Client: What surface does this 71-residue minibinder cover on the nitroreductase family deazaflavin-dependent oxidoreductase from Reticulibacter mediterranei?

Target: MTKTFHMTSGMKIGTAILTALLRAGFPLGPLTLLSVRGRKSGKVYTTPVALVEQDGRSFLVAAFGVVNWVKNIRAAGQVWLMRGWHTESMGVVELEAREAAPILKRFLQSFQRVPFIPPYFDVTPKSSLADFEREAMHHPVFCLVSTKVMQE

Starting binder: GDPIEAALIYFGNPDSEEDPTPEERAIVEAVERSARAVADAGLVTPETIERFIELAIAISAAWERLKRRRQ

Predicted starting complex, target first:
């Protein structure tokens, strides 16, 4: 049984600090600010997220499972990203398990040495893609797409 | 380094839709003011980035300890 994510008070304030650093223009590795409309409140929530880049495409990986930002994205179908110092509206496409599997494998390969990541996964970087297909049920993967393309 | 990367991934998955408490807001705003001053001075460097991430780690740990004591 994999670990279930639970937000702590320290995590909450640390996340808020990283949000402030990003807004002040500090580059924080793979982190960018994602904004999405809340499914219950209608408010726009802004959060740092890690992007996974592969083959010229950008992906969001739900490392901790189906948490609030995942639920909000599924409901809204659209997000805003702060890229550099400008904000861009992006559509999102949730990948089906077969498509998600290689992205999840790449994510875990990159971050397995981060000690709090492996407990959320029932697979290892050496597991088969079929195992990752099953794992994808617990770790949604979204592909970011330009809204200009979708609107045209 | 690895501790910095760990912190970025740890904090880069917020799940709170709650407004910050006044105490939390005050702490975050103080850090934000310092970060903006550093950025305005043109001093965003690998070293200052690391210092601010380390500060976030320290504040997070201290805040968690304080909240556990008050329980």
């Amino acid at each position: 049984m994999t670990k279930t994510f639970h937000m702590t008070s320290g995590m909450k304030i640390g996340t808020a600090i990283l949000t402030a650093l990003l807004r002040a223009g500090f580059p924080l590795g793979p982190l960018t600010l994602l904004s999405v409309r809340g499914r219950k409140s209608g408010k726009v929530y802004t959060t740092p997220v890690a992007l996974v880049e592969q083959d010229g495409r950008s992906f969001l990986v739900a490392a901790f499972g189906v948490v609030n930002w995942v639920k909000n994205i599924r409901a809204a179908g659209q997000v805003w990203l702060m890229r550099g110092w400008h904000t861009e509206s992006m559509g999102v496409v949730e990948l089906e398990a077969r498509e998600a599997a290689p992205i999840l494998k790449r994510f875990l390969q990159s971050f397995q040495r981060v000690p709090f990541i492996p407990p959320y996964f029932d697979v290892t970087p050496k597991s088969s893609l079929a195992d990752f297909e099953r794992e994808a049920m617990h770790h949604p993967v979204f592909c970011l797409v330009s809204t200009k393309v979708m609107q045209e | 380094g690895d501790p910095i990367e760990a912190a970025l991934i740890y904090f880069g998955n917020p799940d709170s839709e709650e407004d910050p408490t006044p105490e939390e807001r005050a702490i975050v705003e103080a850090v934000e003011r310092s970060a903006r001053a550093v950025a305005d001075a043109g001093l965003v460097t690998p070293e200052t980035i690391e210092r601010f991430i380390e500060l976030a780690i320290a504040i997070s740990a201290a805040w968690e300890r304080l909240k556990r004591r008050r329980q």

Consultant: It covers the target helix running from Ser9 to Ala24, a nonpolar patch around Phe26 and Leu28, and another around Phe116. A binder loop reaches toward target Pro48, Phe64 and Trp69. All structures and binding effects here are computed, not measured. Each step is compared with the reference, the best design so far.

Client: What does G12F/R36E/W63Q do? Binder Gly12 and Arg36 hardly reach the target, while Trp63 rests on target Ser9 and Ile13.

Consultant: Predicted affinity decreases. The new phenylalanine meets target Phe64 and Phe116, but binder Leu8 loses target Leu28, and binder Ile9 loses target Phe111 and Ile117. The bulky ring may displace the first helix, though no replacement is isolated.

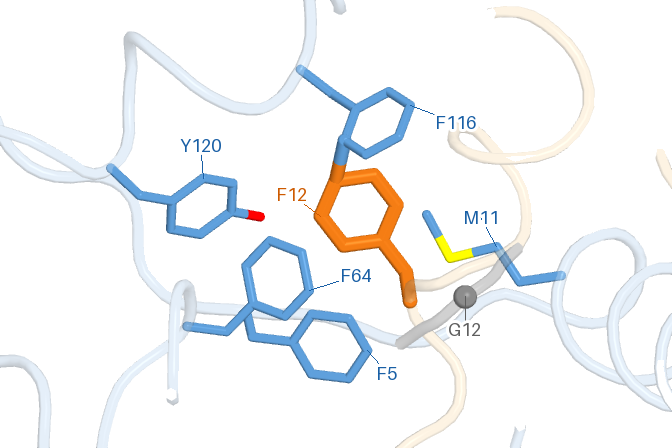
G12F near target Phe64 and Phe116, with the old binder laid onto the new pose, the old side chain gray, the new orange and target residues blue. The close-ups each come from a single predicted structure, whose polar contacts are dashed; the discussion ignores those that don't recur across predictions.

Client: And F52Y, where the binder's ring lies against target Leu21 and Phe26?

Consultant: It scores about level with the reference. Tyrosine keeps both partners, so the added hydroxyl seems tolerated. Phenylalanine stays.

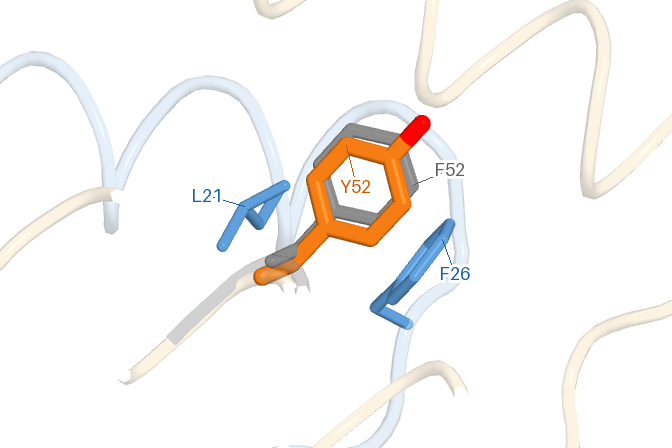
F52Y with target Leu21 and Phe26.

Client: How about G12S/P14I/K67E? Binder Gly12 makes little contact, Pro14 sits on target Thr15, Thr47 and Pro48, and Lys67 touches target Ser9.

Consultant: This is expected to be a stronger binder and becomes the reference. The isoleucine nestles among target Phe5, Met7, Met11 and Phe64, and its backbone hydrogen-bonds to target Thr47. The serine meets target Leu31 and Pro48, and the glutamate bonds to target Ser9. Binder Asn13 also gains backbone pairing with target Pro48. A better-seated loop is a plausible cause, but the credit belongs to the set.

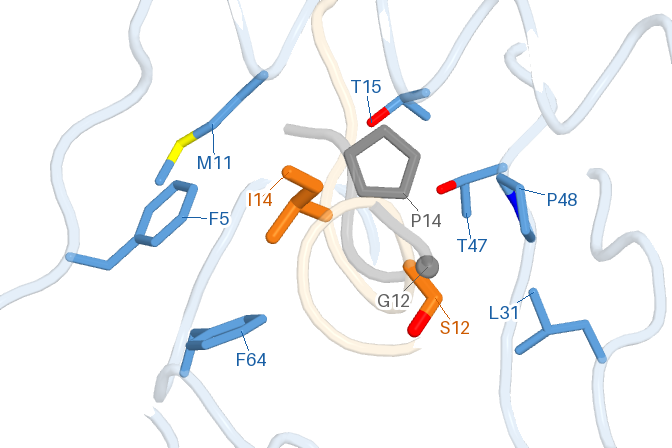
P14I and G12S amid target Phe5, Met11, Leu31, Thr47, Pro48 and Phe64.

Client: What about D19E? Binder Asp19 forms a salt bridge with target Lys43 and a backbone hydrogen bond to target Lys12.

Consultant: Predicted affinity is essentially unchanged. The longer acid preserves both interactions, and the reference keeps aspartate.

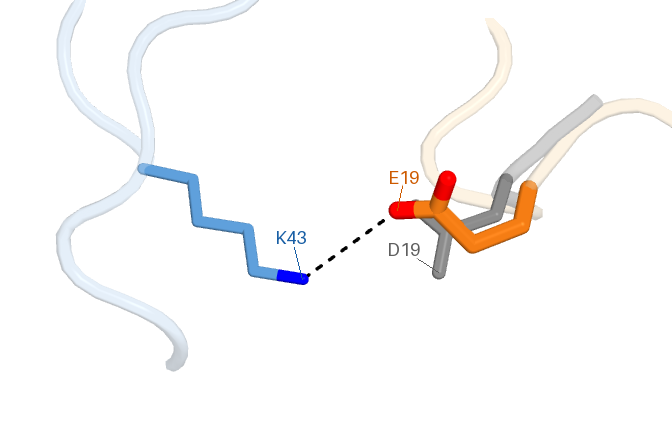
D19E beside target Lys43.

Client: Take E5T/N13I/E17L. Binder Glu5 pairs with target Arg113, and Asn13 hydrogen-bonds to target Pro48, Ala50, Val61 and Trp69. Binder Glu17 bridges to target Arg39 and bonds to target Asn72.

Consultant: The combination is expected to reduce affinity sharply and is discarded. Threonine has no steady partner, isoleucine touches target Phe64 and Ile117 without the old hydrogen bonds, and leucine shifts to target Lys12, Ile13 and Ala16. Removing so much polar anchoring probably unseats the loop.

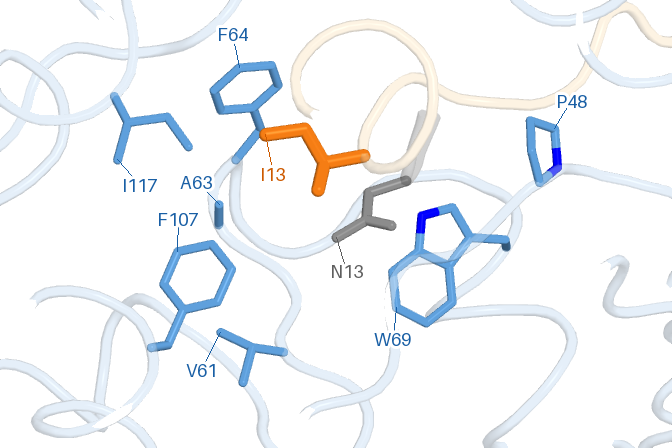
N13I among target Pro48, Val61, Phe64, Trp69 and Ile117.

Client: And E64Q? Binder Glu64 hydrogen-bonds to target Thr8 and the backbone of target Gly10.

Consultant: It scores much like the reference, which stands. The amide makes the same bonds, so the charge appears dispensable.

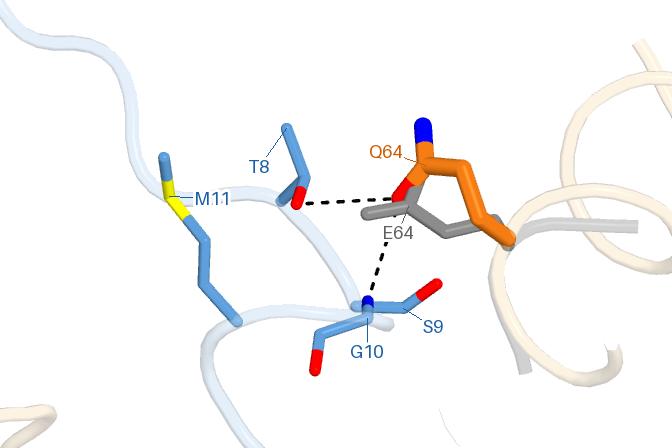
E64Q near target Thr8, Ser9 and Gly10.

Client: What happens with E24D? Binder Glu24 leans on target Ile13 and forms a salt bridge with target Lys12.

Consultant: Predicted affinity holds about steady. The shorter acid retains Ile13 but loses Lys12, suggesting that this bridge adds little. Glutamate remains.

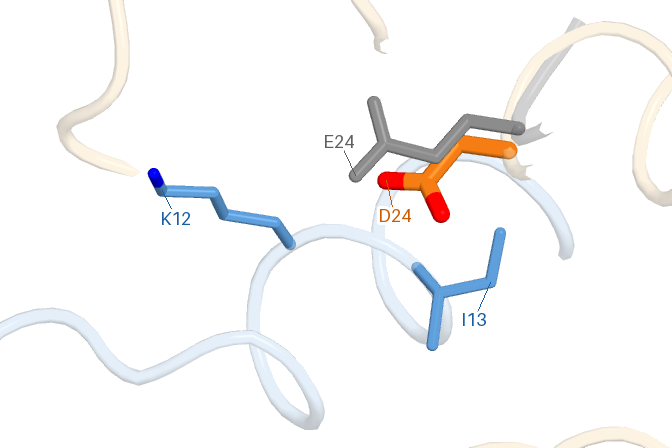
E24D with target Lys12 and Ile13.

Client: Consider L8I/I49M/S60I. Binder Leu8 touches target Leu28 and Leu31, Ile49 covers target Phe26 and Pro27, and Ser60 bonds to the backbone of target Gly10.

Consultant: That is expected to be a much weaker binder. At position 8, only target Leu31 stays in contact. Methionine trades target Pro27 for Leu28, and the isoleucine at 60 lies against target Gly10, Ile13 and Gly14 without serine's hydrogen bond. Either lost packing or crowding near those glycines could be responsible.

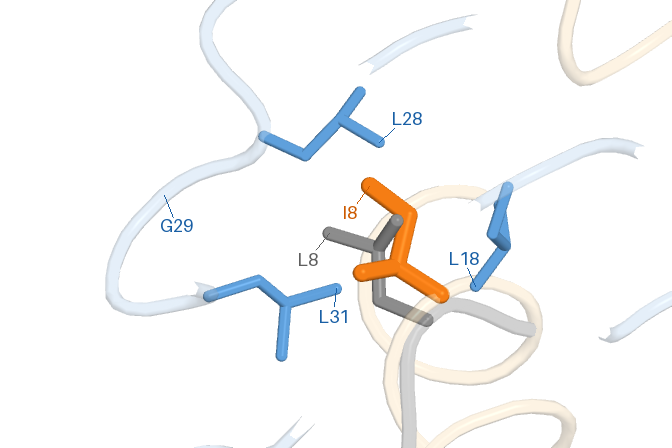
L8I with target Leu18, Leu28 and Leu31.

Client: What of E5R/A6V/V28T? Binder Glu5 pairs with target Arg113, Ala6 grazes target Val114 and Phe116, and Val28 rests on target Ala16.

Consultant: No clear change in affinity is expected, so none is adopted. Arginine loses the salt bridge, valine reaches Phe116, and threonine keeps Ala16. These positions look permissive, unless gains and losses cancel.

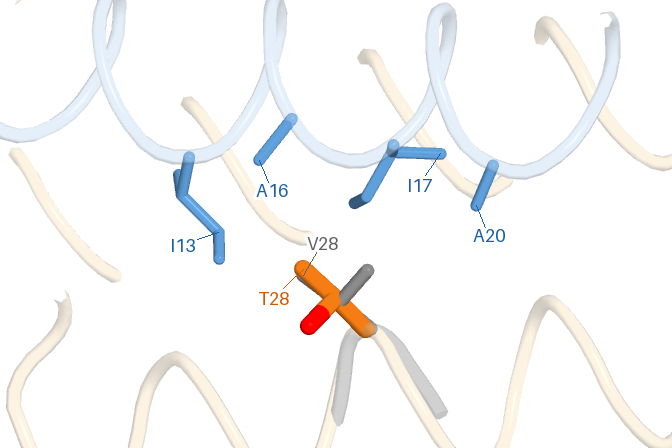
V28T near target Ile13, Ala16, Ile17 and Ala20.

Client: And L8A/E24A/E32K? Binder Leu8 contacts target Leu28 and Leu31, Glu24 contacts target Lys12 and Ile13, and Glu32 lies on target Ala20.

Consultant: It scores far below the reference. Lysine keeps Ala20, but the alanine at 8 loses Leu28, and the one at 24 scarcely reaches Ile13 and has no salt bridge. Trimming both side chains probably loosens the fit, though their shares are unknown.

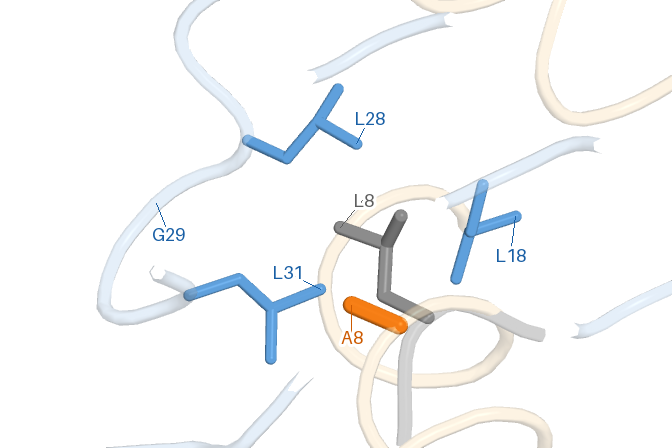
L8A with target Leu18, Leu28 and Leu31.

Client: What does L8S do alone, at that same leucine against target Leu28 and Leu31?

Consultant: It is expected to reduce affinity. Serine only brushes target Leu18 and Leu31. This isolates position 8 and suggests that the patch needs a sizeable nonpolar partner. Isoleucine and alanine also miss target Leu28, so leucine's reach may matter.

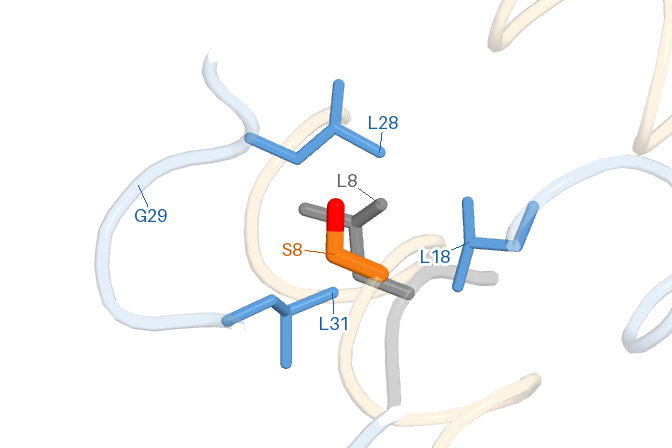
L8S with target Leu18, Leu28 and Leu31.

Client: How does N13Q fare? Binder Asn13 pairs with the target's Pro48 backbone, bonds to its Ala50, Val61 and Trp69, and touches its Val49 and Phe64.

Consultant: Predicted affinity increases, making this the new reference. Glutamine keeps the Pro48 pairing and the Val61 bond, gives up Ala50, and adds bonds to target Thr47 and the Ala63 backbone. It also lies against Phe64 and Trp69. The extra methylene probably places the amide better while supplying more surface for those rings.

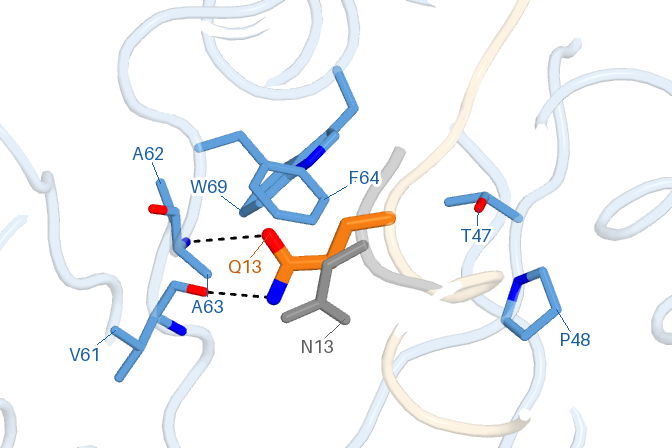
N13Q among target Thr47, Pro48, Val61, Ala63, Phe64 and Trp69.

Client: What about E17R/I59A/E64V? Binder Glu17 touches target Tyr45 and Asn68 and bonds to Asn72. Binder Ile59 covers target Ile13 and Ile17, and Glu64 bonds to target Thr8.

Consultant: Predicted affinity decreases steeply. Arginine moves to target Ser9 and Lys12, alanine barely reaches the isoleucines, and valine cannot bond to Thr8. Binder Gln13 also loses its bonds to target Thr47 and Pro48. As with leucine at 17, the loop seems to slip, but both cases involve other replacements.

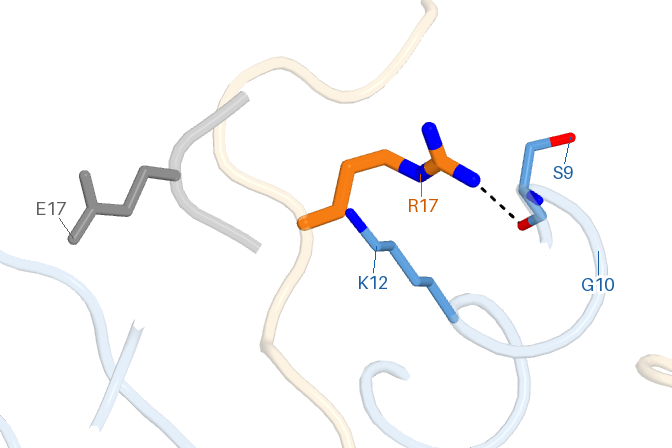
E17R near target Ser9, Gly10 and Lys12, with the old binder laid onto the new pose.

Client: And W63I? Binder Trp63 rests on target Ser9 and Ile13, with a backbone hydrogen bond to Ser9.

Consultant: It is expected to bind about equally well. Isoleucine loses the bond but covers both residues, so the large ring seems unnecessary. The reference is unchanged.

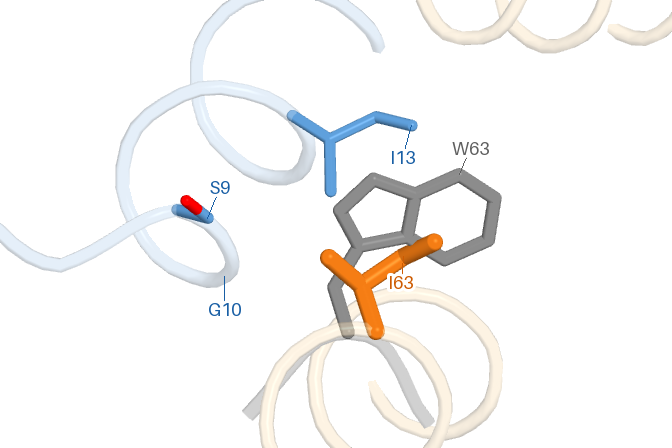
W63I with target Ser9, Gly10 and Ile13.

Client: Take A7G/I9V/R36D. Binder Ala7 has no steady contact, Ile9 meets target Phe111, Val114 and Ile117, and Arg36 touches target Ala24.

Consultant: It scores below the reference. Valine keeps those partners and adds target Phe116, while aspartate largely lets go of Ala24. Binder Glu18 also loses its bridge to target Lys12. The contacts offer no clear explanation, though glycine may destabilize the first helix.

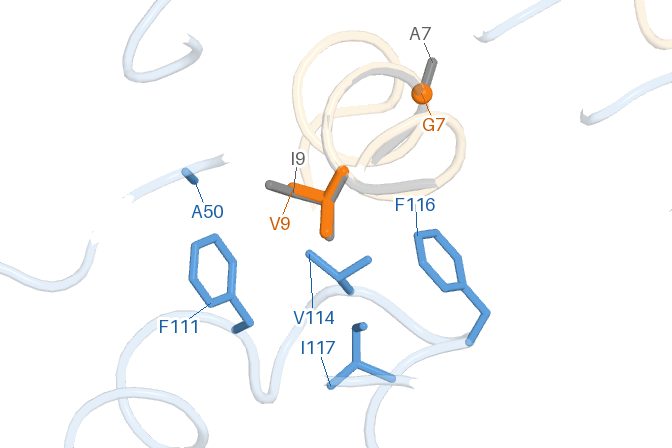
I9V and A7G near target Phe111, Val114, Phe116 and Ile117.

Client: What follows from S12D/E24D/E32Q? Binder Ser12 now only skims the area around target Leu31 and Pro48, Glu24 pairs with target Lys12 beside Ile13, and Glu32 touches target Ala20.

Consultant: This is expected to be a far weaker binder, despite new bonds to the target's backbone at Ala50 and Ala20. The aspartate at 12 presses against target Leu31 and Val49, and binder Gln13 loses target Thr47. Since E24D alone is neutral on the earlier reference, I suspect the cost of burying charge at 12, without proof.

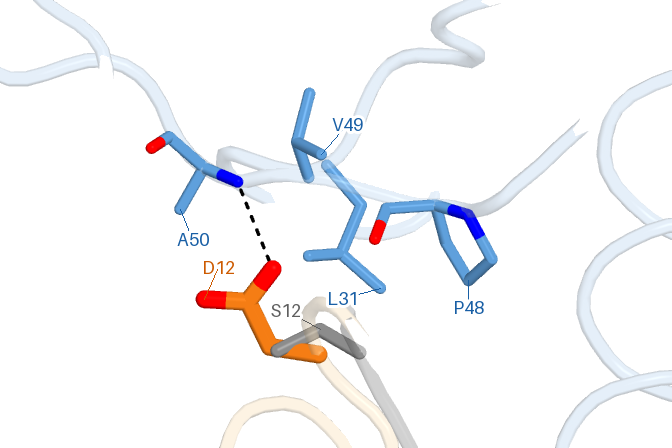
S12D among target Leu31, Pro48, Val49 and Ala50.

Client: And E67H? Binder Glu67 hydrogen-bonds to the side chain and backbone of target Ser9.

Consultant: Predicted affinity stays about the same, and glutamate is retained. Histidine hardly touches Ser9, but binder Glu64 takes over those bonds, which may compensate.

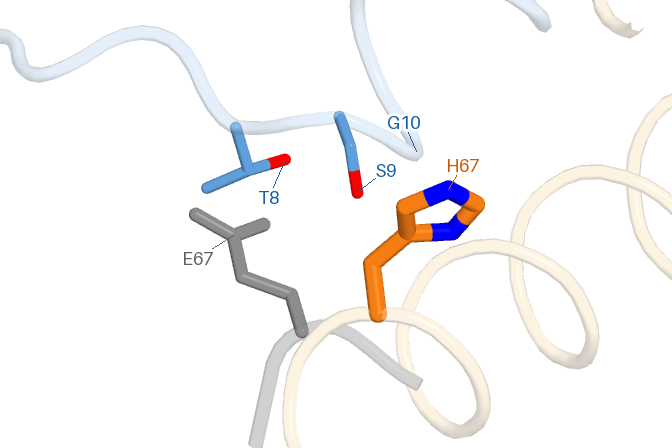
E67H near target Thr8, Ser9 and Gly10.

Client: What about E67K, replacing that same partner of target Ser9 with the original lysine?

Consultant: It scores on a par with the reference. Lysine rests on Ser9, and binder Glu64 again supplies the bonds. The earlier gain from G12S/P14I/K67E therefore probably comes from the loop replacements.

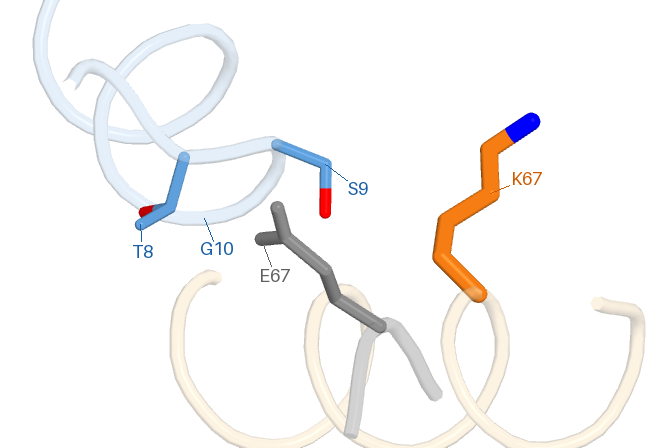
E67K near target Thr8, Ser9 and Gly10.

Client: Which design comes out best?

Consultant: The one carrying G12S/N13Q/P14I/K67E. It scores far above the start, with a confidently predicted interface.

Final binder: GDPIEAALIYFSQIDSEEDPTPEERAIVEAVERSARAVADAGLVTPETIERFIELAIAISAAWERLERRRQ

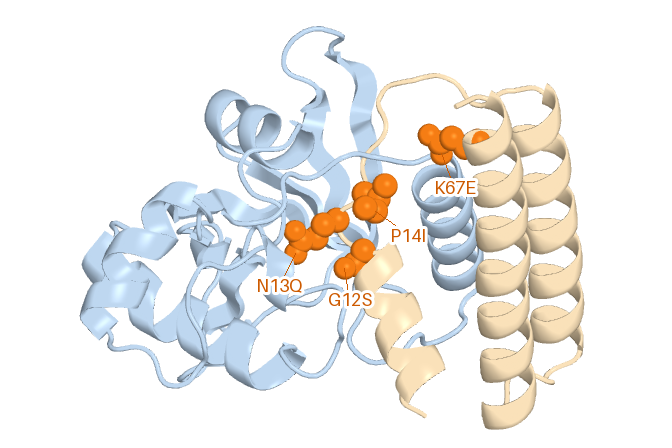
The final complex, with the target pale blue, the binder pale orange and side chains that differ from the start as orange spheres.

Client: So what does this target want from a binder?

Consultant: The predictions favor a closely fitted loop, with glutamine at binder position 13 bonding to the target's backbone and leucine at 8 reaching target Leu28 and Leu31. Those preferences rest on single replacements. Grouped replacements suggest a small, uncharged residue at 12, isoleucine at 14 against target Phe5, Met7, Met11 and Phe64, and glutamate at 17 by target Asn72.

Nonpolar binder residues at 9, 49, 52 and 59 cover the target's hydrophobic patches, while positions 19, 24, 52, 63, 64 and 67 each tolerate the single replacements tried. The predictions argue against shrinking binder Leu8 and, less certainly, against bulk or charge at 12, crowding at 60, and removing the polar side chains at 13 and 17.